The target is an SseB N-terminal domain-containing protein with this sequence: MYGYPQEPPPSQVANPALSDAIRAFTGGVMGPEDFYTVFNSAKIYCPRGEQPGFLALHDTPEPVIPMFSSLTELRAYSGEESRYFTVTGGEVLDLLPTGYGIVLDIEGEHRIVFDAKAIEQMTAYAMQRLYGA

The starting design is a 75-residue minibinder: PRRYRFEFRTRSDGSEGWLLIYPDPDTGYVPPQFVPEIDESVDLDDFGDFYEEWIEDGNDDYDANDVFREYRRRR

The two are predicted to dock like this:
């Protein structure tokens, strides 16, 4: 099998690039800009509520929205029969209200919390690539 | 007290618009909604107040685009 490998189906398997990036970023091997690049194009799993939109946890001083790199990670948090929807990381940044953070893979071995300030930096980086690149 | 806010957004595809944010205090659910029909002539505070009253009056339709069309019809 020479040539570029076929992309795996996105259905029920973790997004390998995002899962690898989460591990590398939390381990200090990957820098923020490389992580933001992977995040912006990655498929993100989100718990689906009664209406479209994000479910936020308000138990903390700043609200955070749980998001997941894979269906497996989502269901470890929400349960095996939980409803979900998917967006890209870029779409998350388009829709995330100011003042909200994100927690990626909250039940996982390599979870990441991006507070509202970190989200502003991620958004600025995405906008720079849209207009500056 | 106002529970809504509007945030102007340039989306990743280059499109622009107003995002209406109206958190649900009972569930923590935040259904941000783009309302692309809002233009520069719209008083955002006036529409936001209308939206909040619409929801607090017990209307079942939370879709900000439907509510905006009703708001505009009454103008």
């Amino acid at each position: 099998m020479y040539g570029y490998p076929q992309e795996p189906p996105p259905s029920q398997v973790a997004n390998p690039a995002l899962s690898d990036a989460i591990r590398a970023f939390t381990g200090g091997v990957m820098g923020p800009e490389d992580f933001y690049t992977v995040f912006n194009s990655a498929k993100i799993y989100c718990p689906r509520g009664e209406q479209p939109g994000f479910l936020a946890l308000h138990d903390t001083p700043e609200p955070v929205i749980p998001m997941f790199s894979s269906l497996t990670e989502l269901r470890a948090y929400s349960g095996e029969e939980s409803r979900y929807f998917t967006v890209t990381g870029g779409e998350v940044l388009d829709l995330l209200p100011t003042g909200y953070g994100i927690v990626l893979d909250i039940e996982g071995e390599h979870r990441i919390v991006f507070d509202a300030k970190a989200i502003e930096q991620m958004t600025a980086y995405a906008m720079q690539r849209l207009y500056g690149a | 007290p106002r529970r809504y806010r509007f945030e102007f957004r340039t989306r990743s595809d280059g499109s622009e618009g107003w995002l209406l944010i109206y958190p649900d205090p009972d569930t923590g659910y935040v259904p941000p909604q783009f309302v692309p029909e809002i233009d520069e002539s719209v008083d955002l505070d006036d529409f936001g107040d209308f939206y909040e009253e619409w929801i607090e009056d017990g209307n079942d339709d939370y879709d900000a685009n439907d509510v905006f069309r009703e708001y505009r019809r009454r103008r």

The site includes two stretches of the target, a loop around P52 to A56 and a segment from D94 to Y100, where a helix runs out into a loop. The binder's third strand lies along the first, with binder G28 and V30 making backbone hydrogen bonds to target A56 and F54. Its first two strands face the second stretch, offering polar side chains to the target's backbone and nonpolar ones to target L95 and P97.

All structures and outcomes here are computed predictions, not assay results. Each design is made from, and compared with, the best so far, called the parent sequence.

The first design is R5K/S12D. Binder R5 hydrogen-bonds to the backbone of target T98, while binder S12, in a loop, bonds to target D94 through both backbone and side chain. Predicted binding is reduced, and the binder is no longer placed reliably. An aspartate beside target D94 would bring two negative charges together, a plausible cause, though the shorter lysine may also contribute.

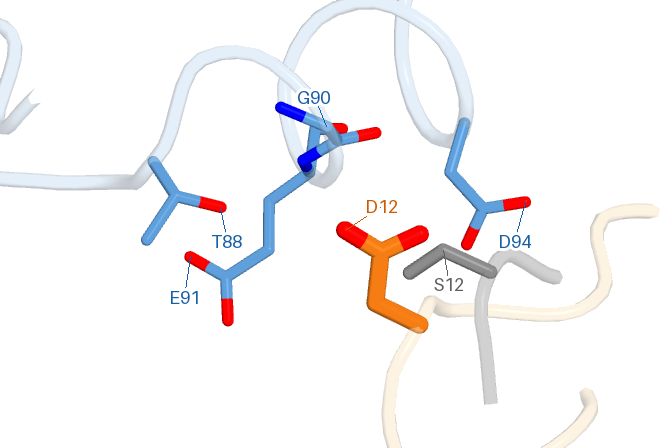
Binder mutation S12D near target G90, E91 and D94, with the old side chain gray, the new one orange and target residues blue. Dashes in these pictures mark polar contacts in a single prediction; some don't hold up in repeat predictions, and the text doesn't count them.

In E7Y/G14L, the binder glutamate being replaced lies against target T98 and hydrogen-bonds to its backbone and side chain. Binder G14, on the second strand, has no consistent contact. The design scores below the parent sequence, with an uncertain binding geometry. Tyrosine probably cannot reproduce the carboxylate's hydrogen bonds, but its effect cannot be separated from the leucine's.

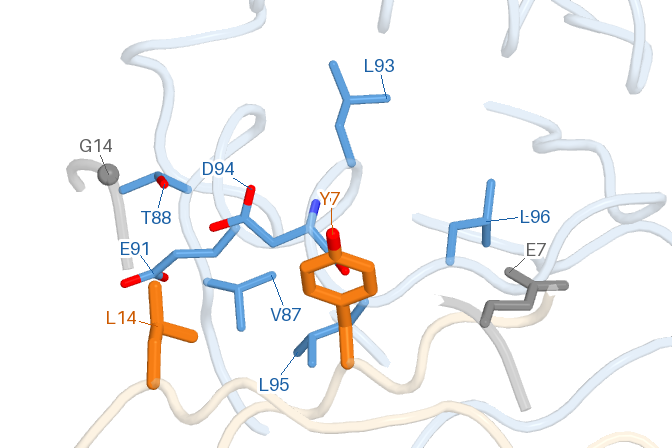
E7Y/G14L overlaid on the parent pose, with target residues including L93, D94, L95 and L96.

G14A/F34N changes binder positions on the second and third strands, neither in regular contact with the target. By the model, this design is less likely to bind, and no dependable complex emerges. The parent's contacts do not explain the result. Either mutation might disturb the binder's own sheet.

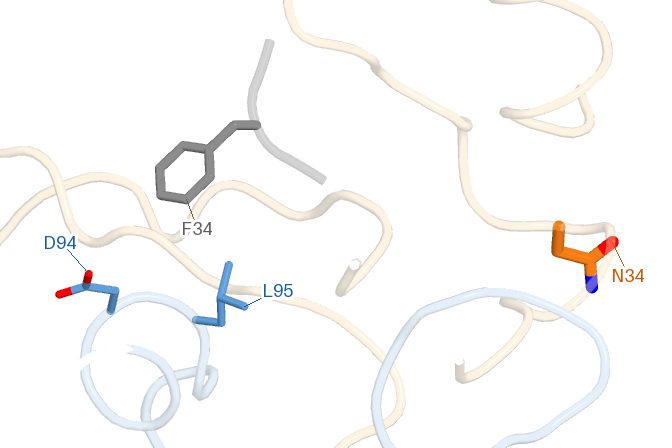
F34N superimposed on the parent pose beside target D94 and L95.

R11I/S12D alters binder R11, which grazes target D94 from the first strand, and S12, which hydrogen-bonds to the same aspartate. The design is predicted to bind more weakly. Its placement is unresolved, but charge offers an explanation: a positive group disappears and a negative one arrives next to an acidic target residue. Both designs containing S12D fit this reading, although neither tests it alone.

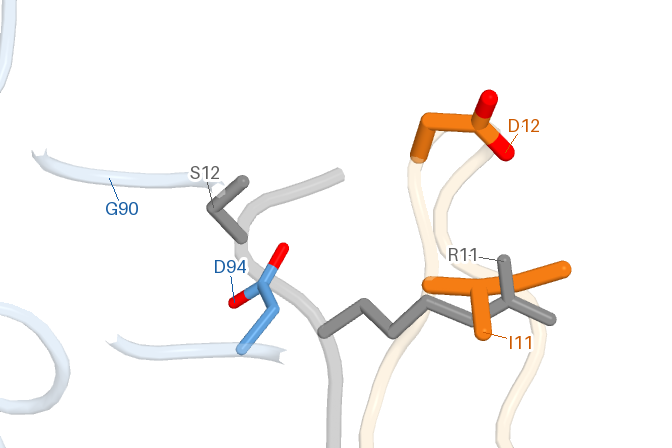
R11I/S12D overlaid on the parent pose near target G90 and D94.

E7Y/I21K replaces the binder glutamate that bonds to target T98 and the second-strand isoleucine that rests on target P97. It scores below the parent sequence, and its contacts cannot be assigned with confidence. Beyond the probable loss of the glutamate's hydrogen bonds, a charged lysine is a poor match for the nonpolar ring of a proline.

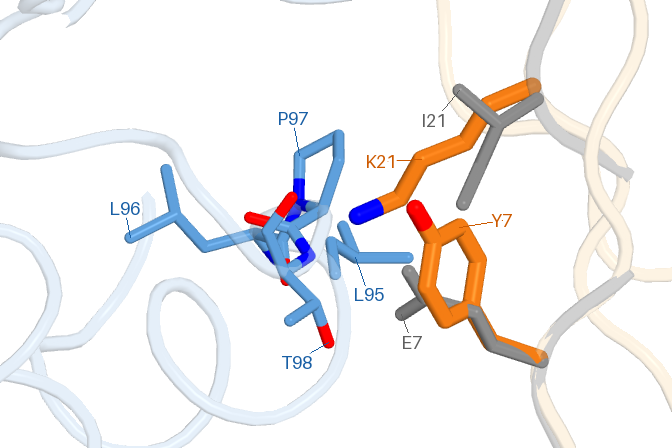
E7Y/I21K superimposed on the parent pose with target L95, L96, P97 and T98.

R5Y/S41D/Y62F changes binder R5, with its bond to the target T98 backbone, and two loop residues: S41, which has no lasting contact, and Y62, which leans on target Q51. Predicted binding is improved, and this design becomes the parent sequence. Binder Y5 only brushes target P97, T98 and Y100, and binder D41 and F62 make no consistent contact, but binder P32 now meets target L95. The gain may reflect a small shift in how the binder sits, with no single mutation to credit. The R5 hydrogen bond is evidently dispensable here.

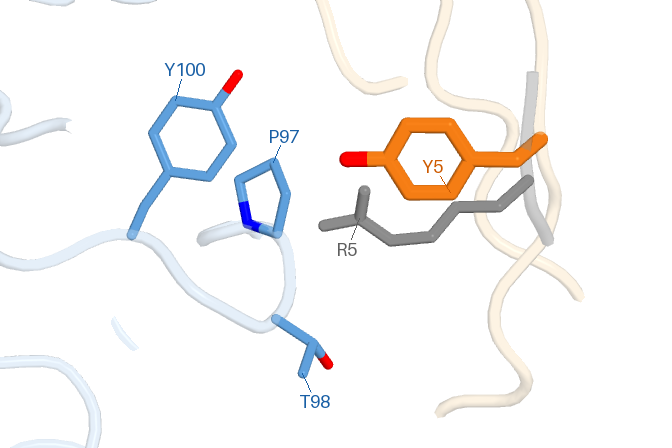
R5Y beside target P97, T98 and Y100.

Y29V/P31N falls on the binder's third strand. In the current parent, Y29 hydrogen-bonds to the backbone of target G49 and covers target G49, G53, F54 and L55, while binder P31 just reaches target P52 and G53. The design is predicted to bind much more tightly, and both mutations are carried forward. Binder V29 retains contact with target G53 and L55, and binder N31 settles against target P52 and G53. Valine favors an extended backbone, and removing proline restores a backbone NH, so a more regular strand may outweigh the lost tyrosine contacts.

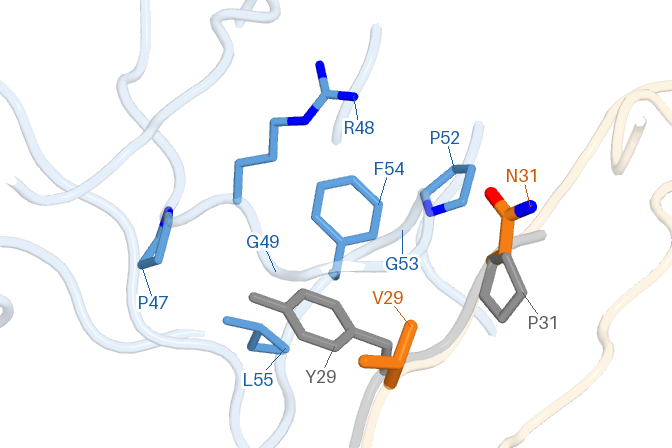
Y29V/P31N with target residues including G49, P52, G53, F54 and L55.

E7R/V30G/N31Y involves both parts of the site. Binder E7 bonds to target T98, binder V30 pairs with the target F54 backbone and touches target Y100, and binder N31 meets target P52 and G53. The design scores far below the parent sequence and has no reliable docked position. Arginine reverses the charge at position 7, while glycine removes a nonpolar side chain and loosens the strand. Either could be responsible, as could the bulky tyrosine.

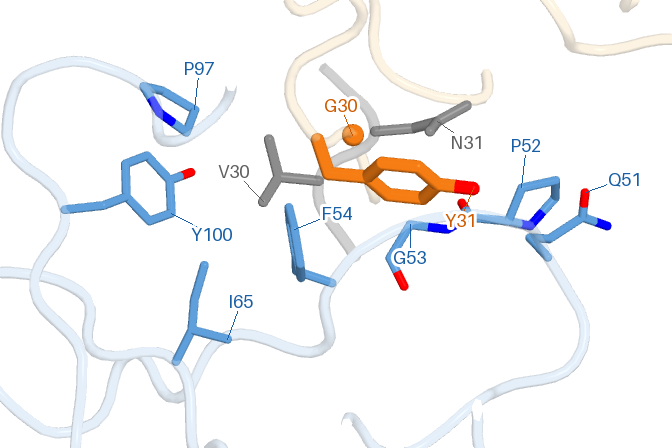
V30G/N31Y overlaid on the parent pose, with target residues including P52, G53, F54 and Y100.

N31L/P32A replaces the binder asparagine next to target P52 and G53, and the proline that sits against target F54, L95 and P97. It scores above the parent sequence and takes its place. Binder L31 keeps both of the asparagine's contacts, whereas binder A32 only skims target L95. Leucine may better suit the nonpolar proline and glycine surface, and losing another proline may relax the strand. Less contact at one position need not mean a weaker prediction overall.

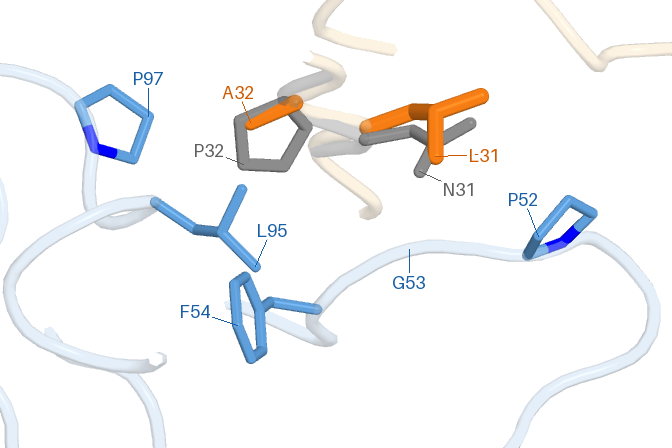
N31L/P32A with target P52, G53, F54, L95 and P97.

In R9K/L31E/F62M, the original first-strand arginine hydrogen-bonds to the backbone of target D94 and L96. Binder L31 contacts target P52 and G53, and binder F62 now also rests on target P52. Predicted binding is reduced. Binder K9 bonds to the backbone of target L93 and L96, binder E31 keeps only target P52, and binder M62 scarcely reaches that proline. Lysine seems a partial substitute for arginine, and thinner nonpolar coverage of the target loop may add to the cost.

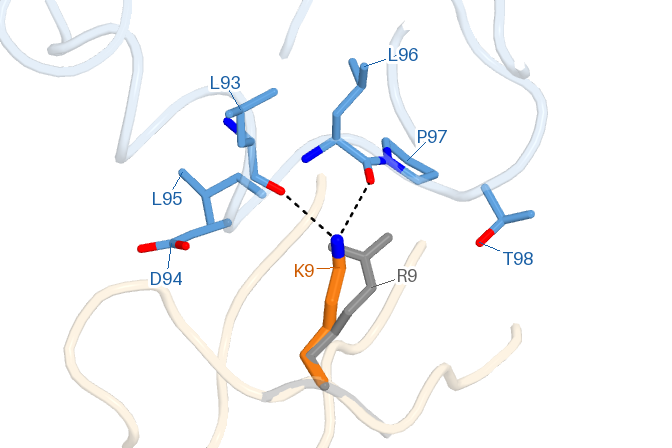
R9K beside the target segment from L93 to T98.

R9Q/L19I changes the same arginine along with binder L19, which lies on target L95 from the second strand. By the model, the design is far less likely to bind, and its orientation is uncertain. Glutamine is shorter than arginine and neutral, so it probably cannot bridge the same backbone carbonyls. Isoleucine branches closer to the backbone than leucine and may also fit differently.

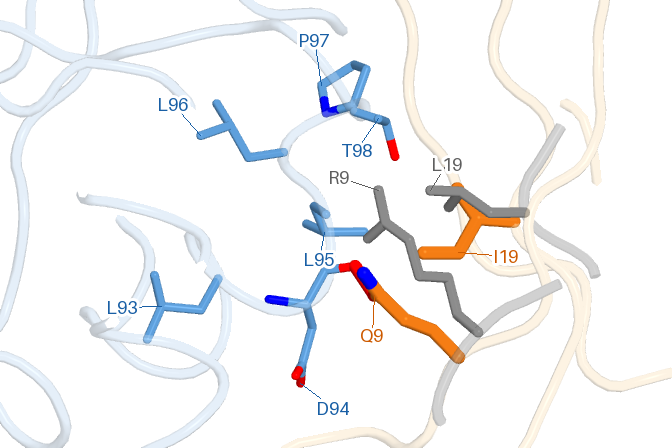
R9Q/L19I with target residues L93 through T98.

R11S/L19P replaces binder R11, which in this parent lies against target D94, and the leucine that meets target L95. Predicted binding is greatly reduced, leaving no trustworthy contacts to inspect. Proline within the second strand probably disrupts the sheet as well as the leucine contact, while serine gives up a positive charge near the target aspartate.

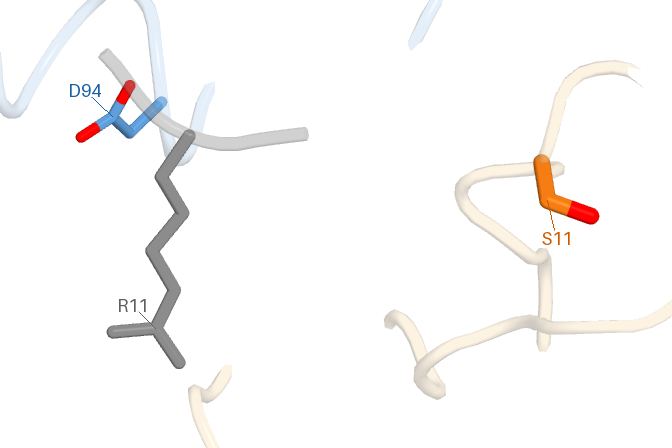
R11S superimposed on the parent pose beside target D94.

R9V/D13N exchanges the arginine bonded to the target D94 and L96 backbone, and binder D13, a loop residue in glancing contact with target L130. The design scores far below the parent sequence. Binder N13 keeps that light contact, but V9 has no regular partner on the target. The arginine's lost hydrogen bonds are therefore the likelier cause, since a valine side chain has neither the reach nor the donors to replace them.

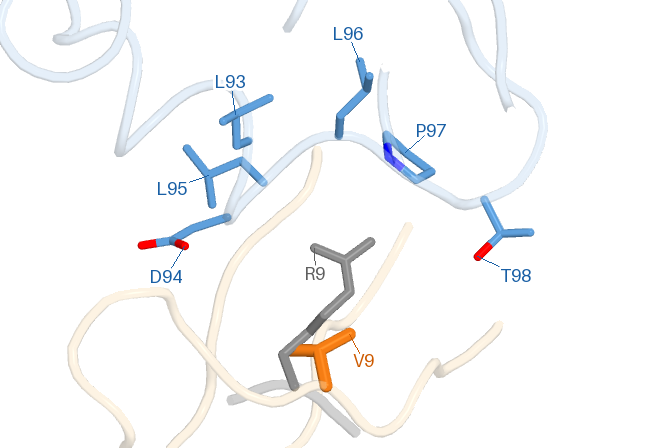
R9V alongside target residues L93 through T98.

In R11I/S12I, both original binder residues engage target D94, the arginine by lying against it and the serine through hydrogen bonds. This design is predicted to bind much more weakly, with no well-defined complex. No negative charge is added here, so repulsion cannot be the only hazard at these positions. Target D94 appears to favor polar neighbors, and isoleucine adds bulk without a hydroxyl.

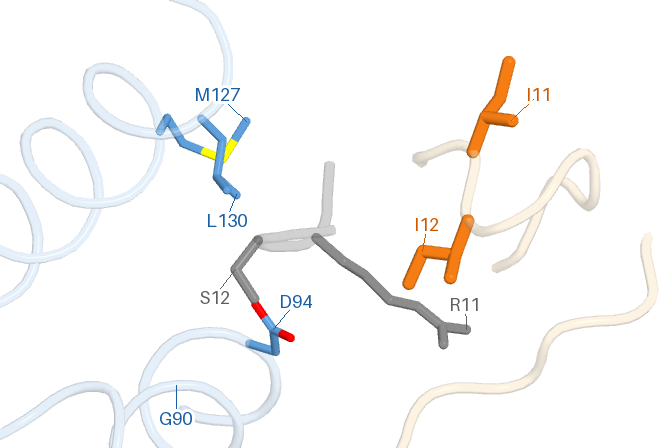
R11I/S12I overlaid on the parent pose with target G90, D94, M127 and L130.

L19S/L31E makes two binder leucines polar, one facing target L95 and the other target P52 and G53. Predicted binding falls sharply. Binder S19 has no stable contact, binder E31 retains only target G53, and the unmutated binder F34 loses the contacts with target D94 and L95 that it makes in this parent. This suggests that binder L19 and F34 work as one nonpolar patch, though the glutamate may share responsibility.

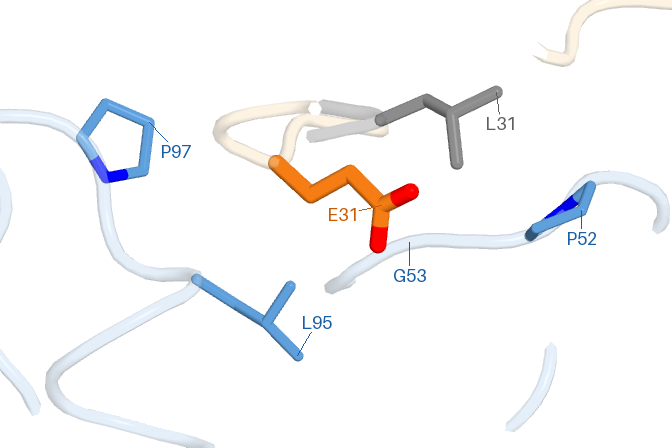
L31E with target P52, G53, L95 and P97.

S15A/I21V trims two second-strand residues, binder S15, which has no consistent contact, and I21, which rests on target P97. Predicted binding is essentially unchanged, and the parent sequence is retained. Binder V21 still meets the proline, and A15 gains no partner. A slightly smaller branched, nonpolar side chain appears sufficient at position 21.

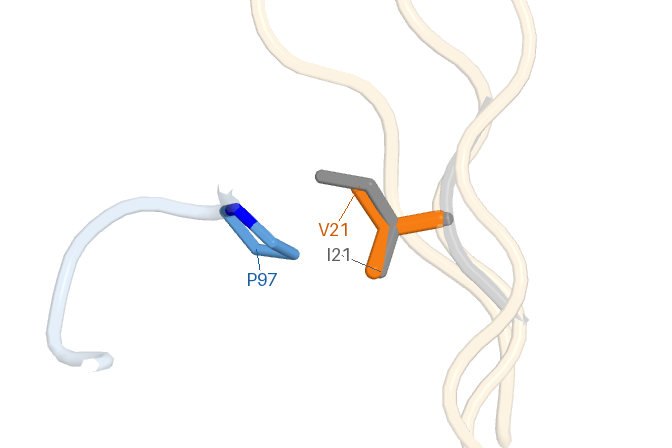
I21V beside target P97.

W18P/L31I/A32V changes binder W18, a second-strand residue without a regular target contact, together with L31, against target P52 and G53, and binder A32, lightly touching target L95. The design scores far below the parent sequence. Binder V32 now contacts target F54, L95 and P97, but binder I31 only grazes the target loop, and binder F34 loses target D94 and L95. Proline may distort the sheet that supports the interface, so the result says little about either of the other mutations alone.

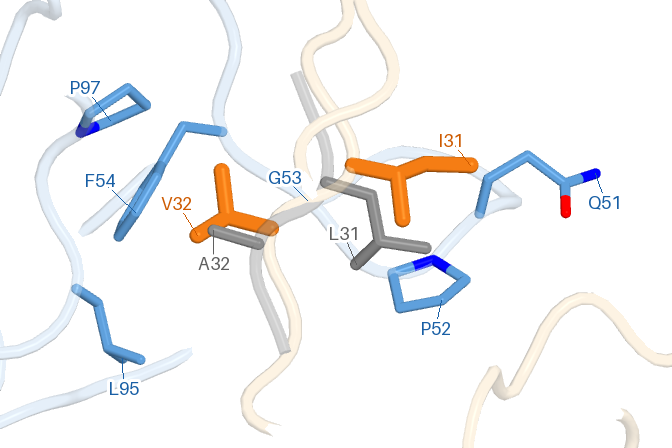
L31I/A32V with target Q51, P52, G53, F54, L95 and P97.

G14P/L19I replaces binder G14, now just within reach of target Y131, and the leucine on target L95. The model finds binding much less likely and gives no reliable arrangement of the chains. Proline cannot adopt many of the backbone conformations open to glycine. L19I has now appeared in two designs with large losses, but each time beside another plausible cause.

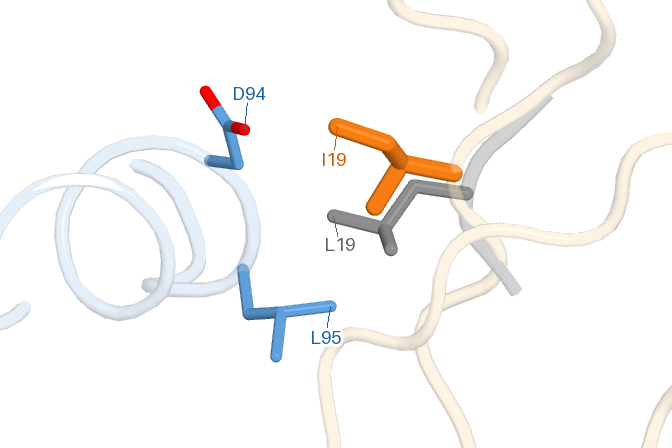
L19I superimposed on the parent pose near target D94 and L95.

G14M/I21W enlarges the binder glycine near target Y131 and the isoleucine on target P97. Predicted binding is strongly reduced. Both new side chains find partners, binder M14 on target Y131 and binder W21 on target P97 and T98. However, binder E7 no longer fits snugly against target T98, and binder L31 loses target G53. The added bulk may shift the binder off its established contacts.

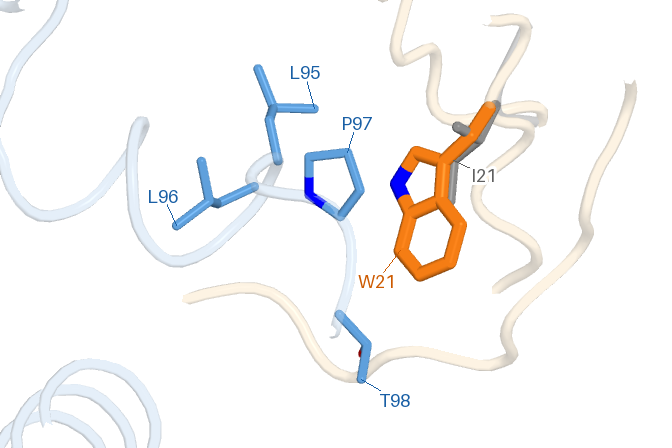
I21W with target L95, L96, P97 and T98.

The best design overall is the one produced by N31L/P32A. It differs from the start by R5Y/Y29V/P31L/P32A/S41D/Y62F, scores far above it, and has a confidently predicted interface.

Its sequence is: PRRYYFEFRTRSDGSEGWLLIYPDPDTGVVLAQFVPEIDEDVDLDDFGDFYEEWIEDGNDDFDANDVFREYRRRR

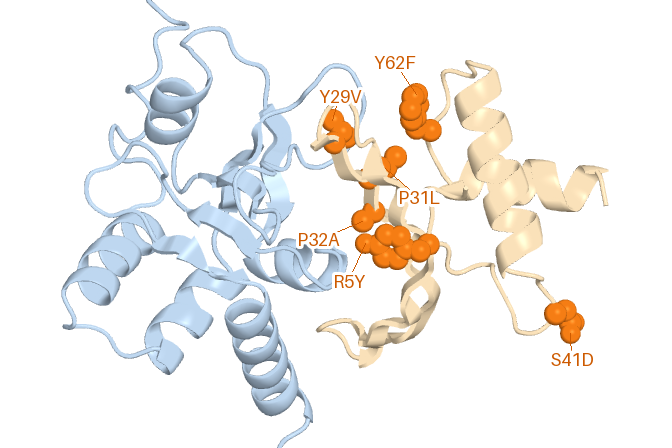
The whole final complex, with the target pale blue, the binder pale orange and side chains that differ from the start as orange spheres.

The predictions favor a binder that meets the target's D94 to T98 segment with specific polar groups: glutamate at binder position 7 for target T98, arginine at 9 for the backbone of target D94 and L96, and serine at 12, with arginine at 11, for target D94. Beside these, they favor nonpolar side chains, with binder L19 and F34 over target L95 and isoleucine or valine at binder position 21 over target P97.

Along the target's P52 to A56 loop, the preferred partner is a strand that pairs through the backbone of binder G28 and V30, with valine at 29 and with leucine and alanine replacing the prolines at 31 and 32. Because the mutations come in groups, these individual preferences remain inferences. The predictions argue against acidic or bulky nonpolar residues at binder position 12, charged or polar replacements at 19 and 21, glutamate at 31, proline in the second strand, replacement of binder G14, and large side chains that gain a local contact at the expense of existing ones.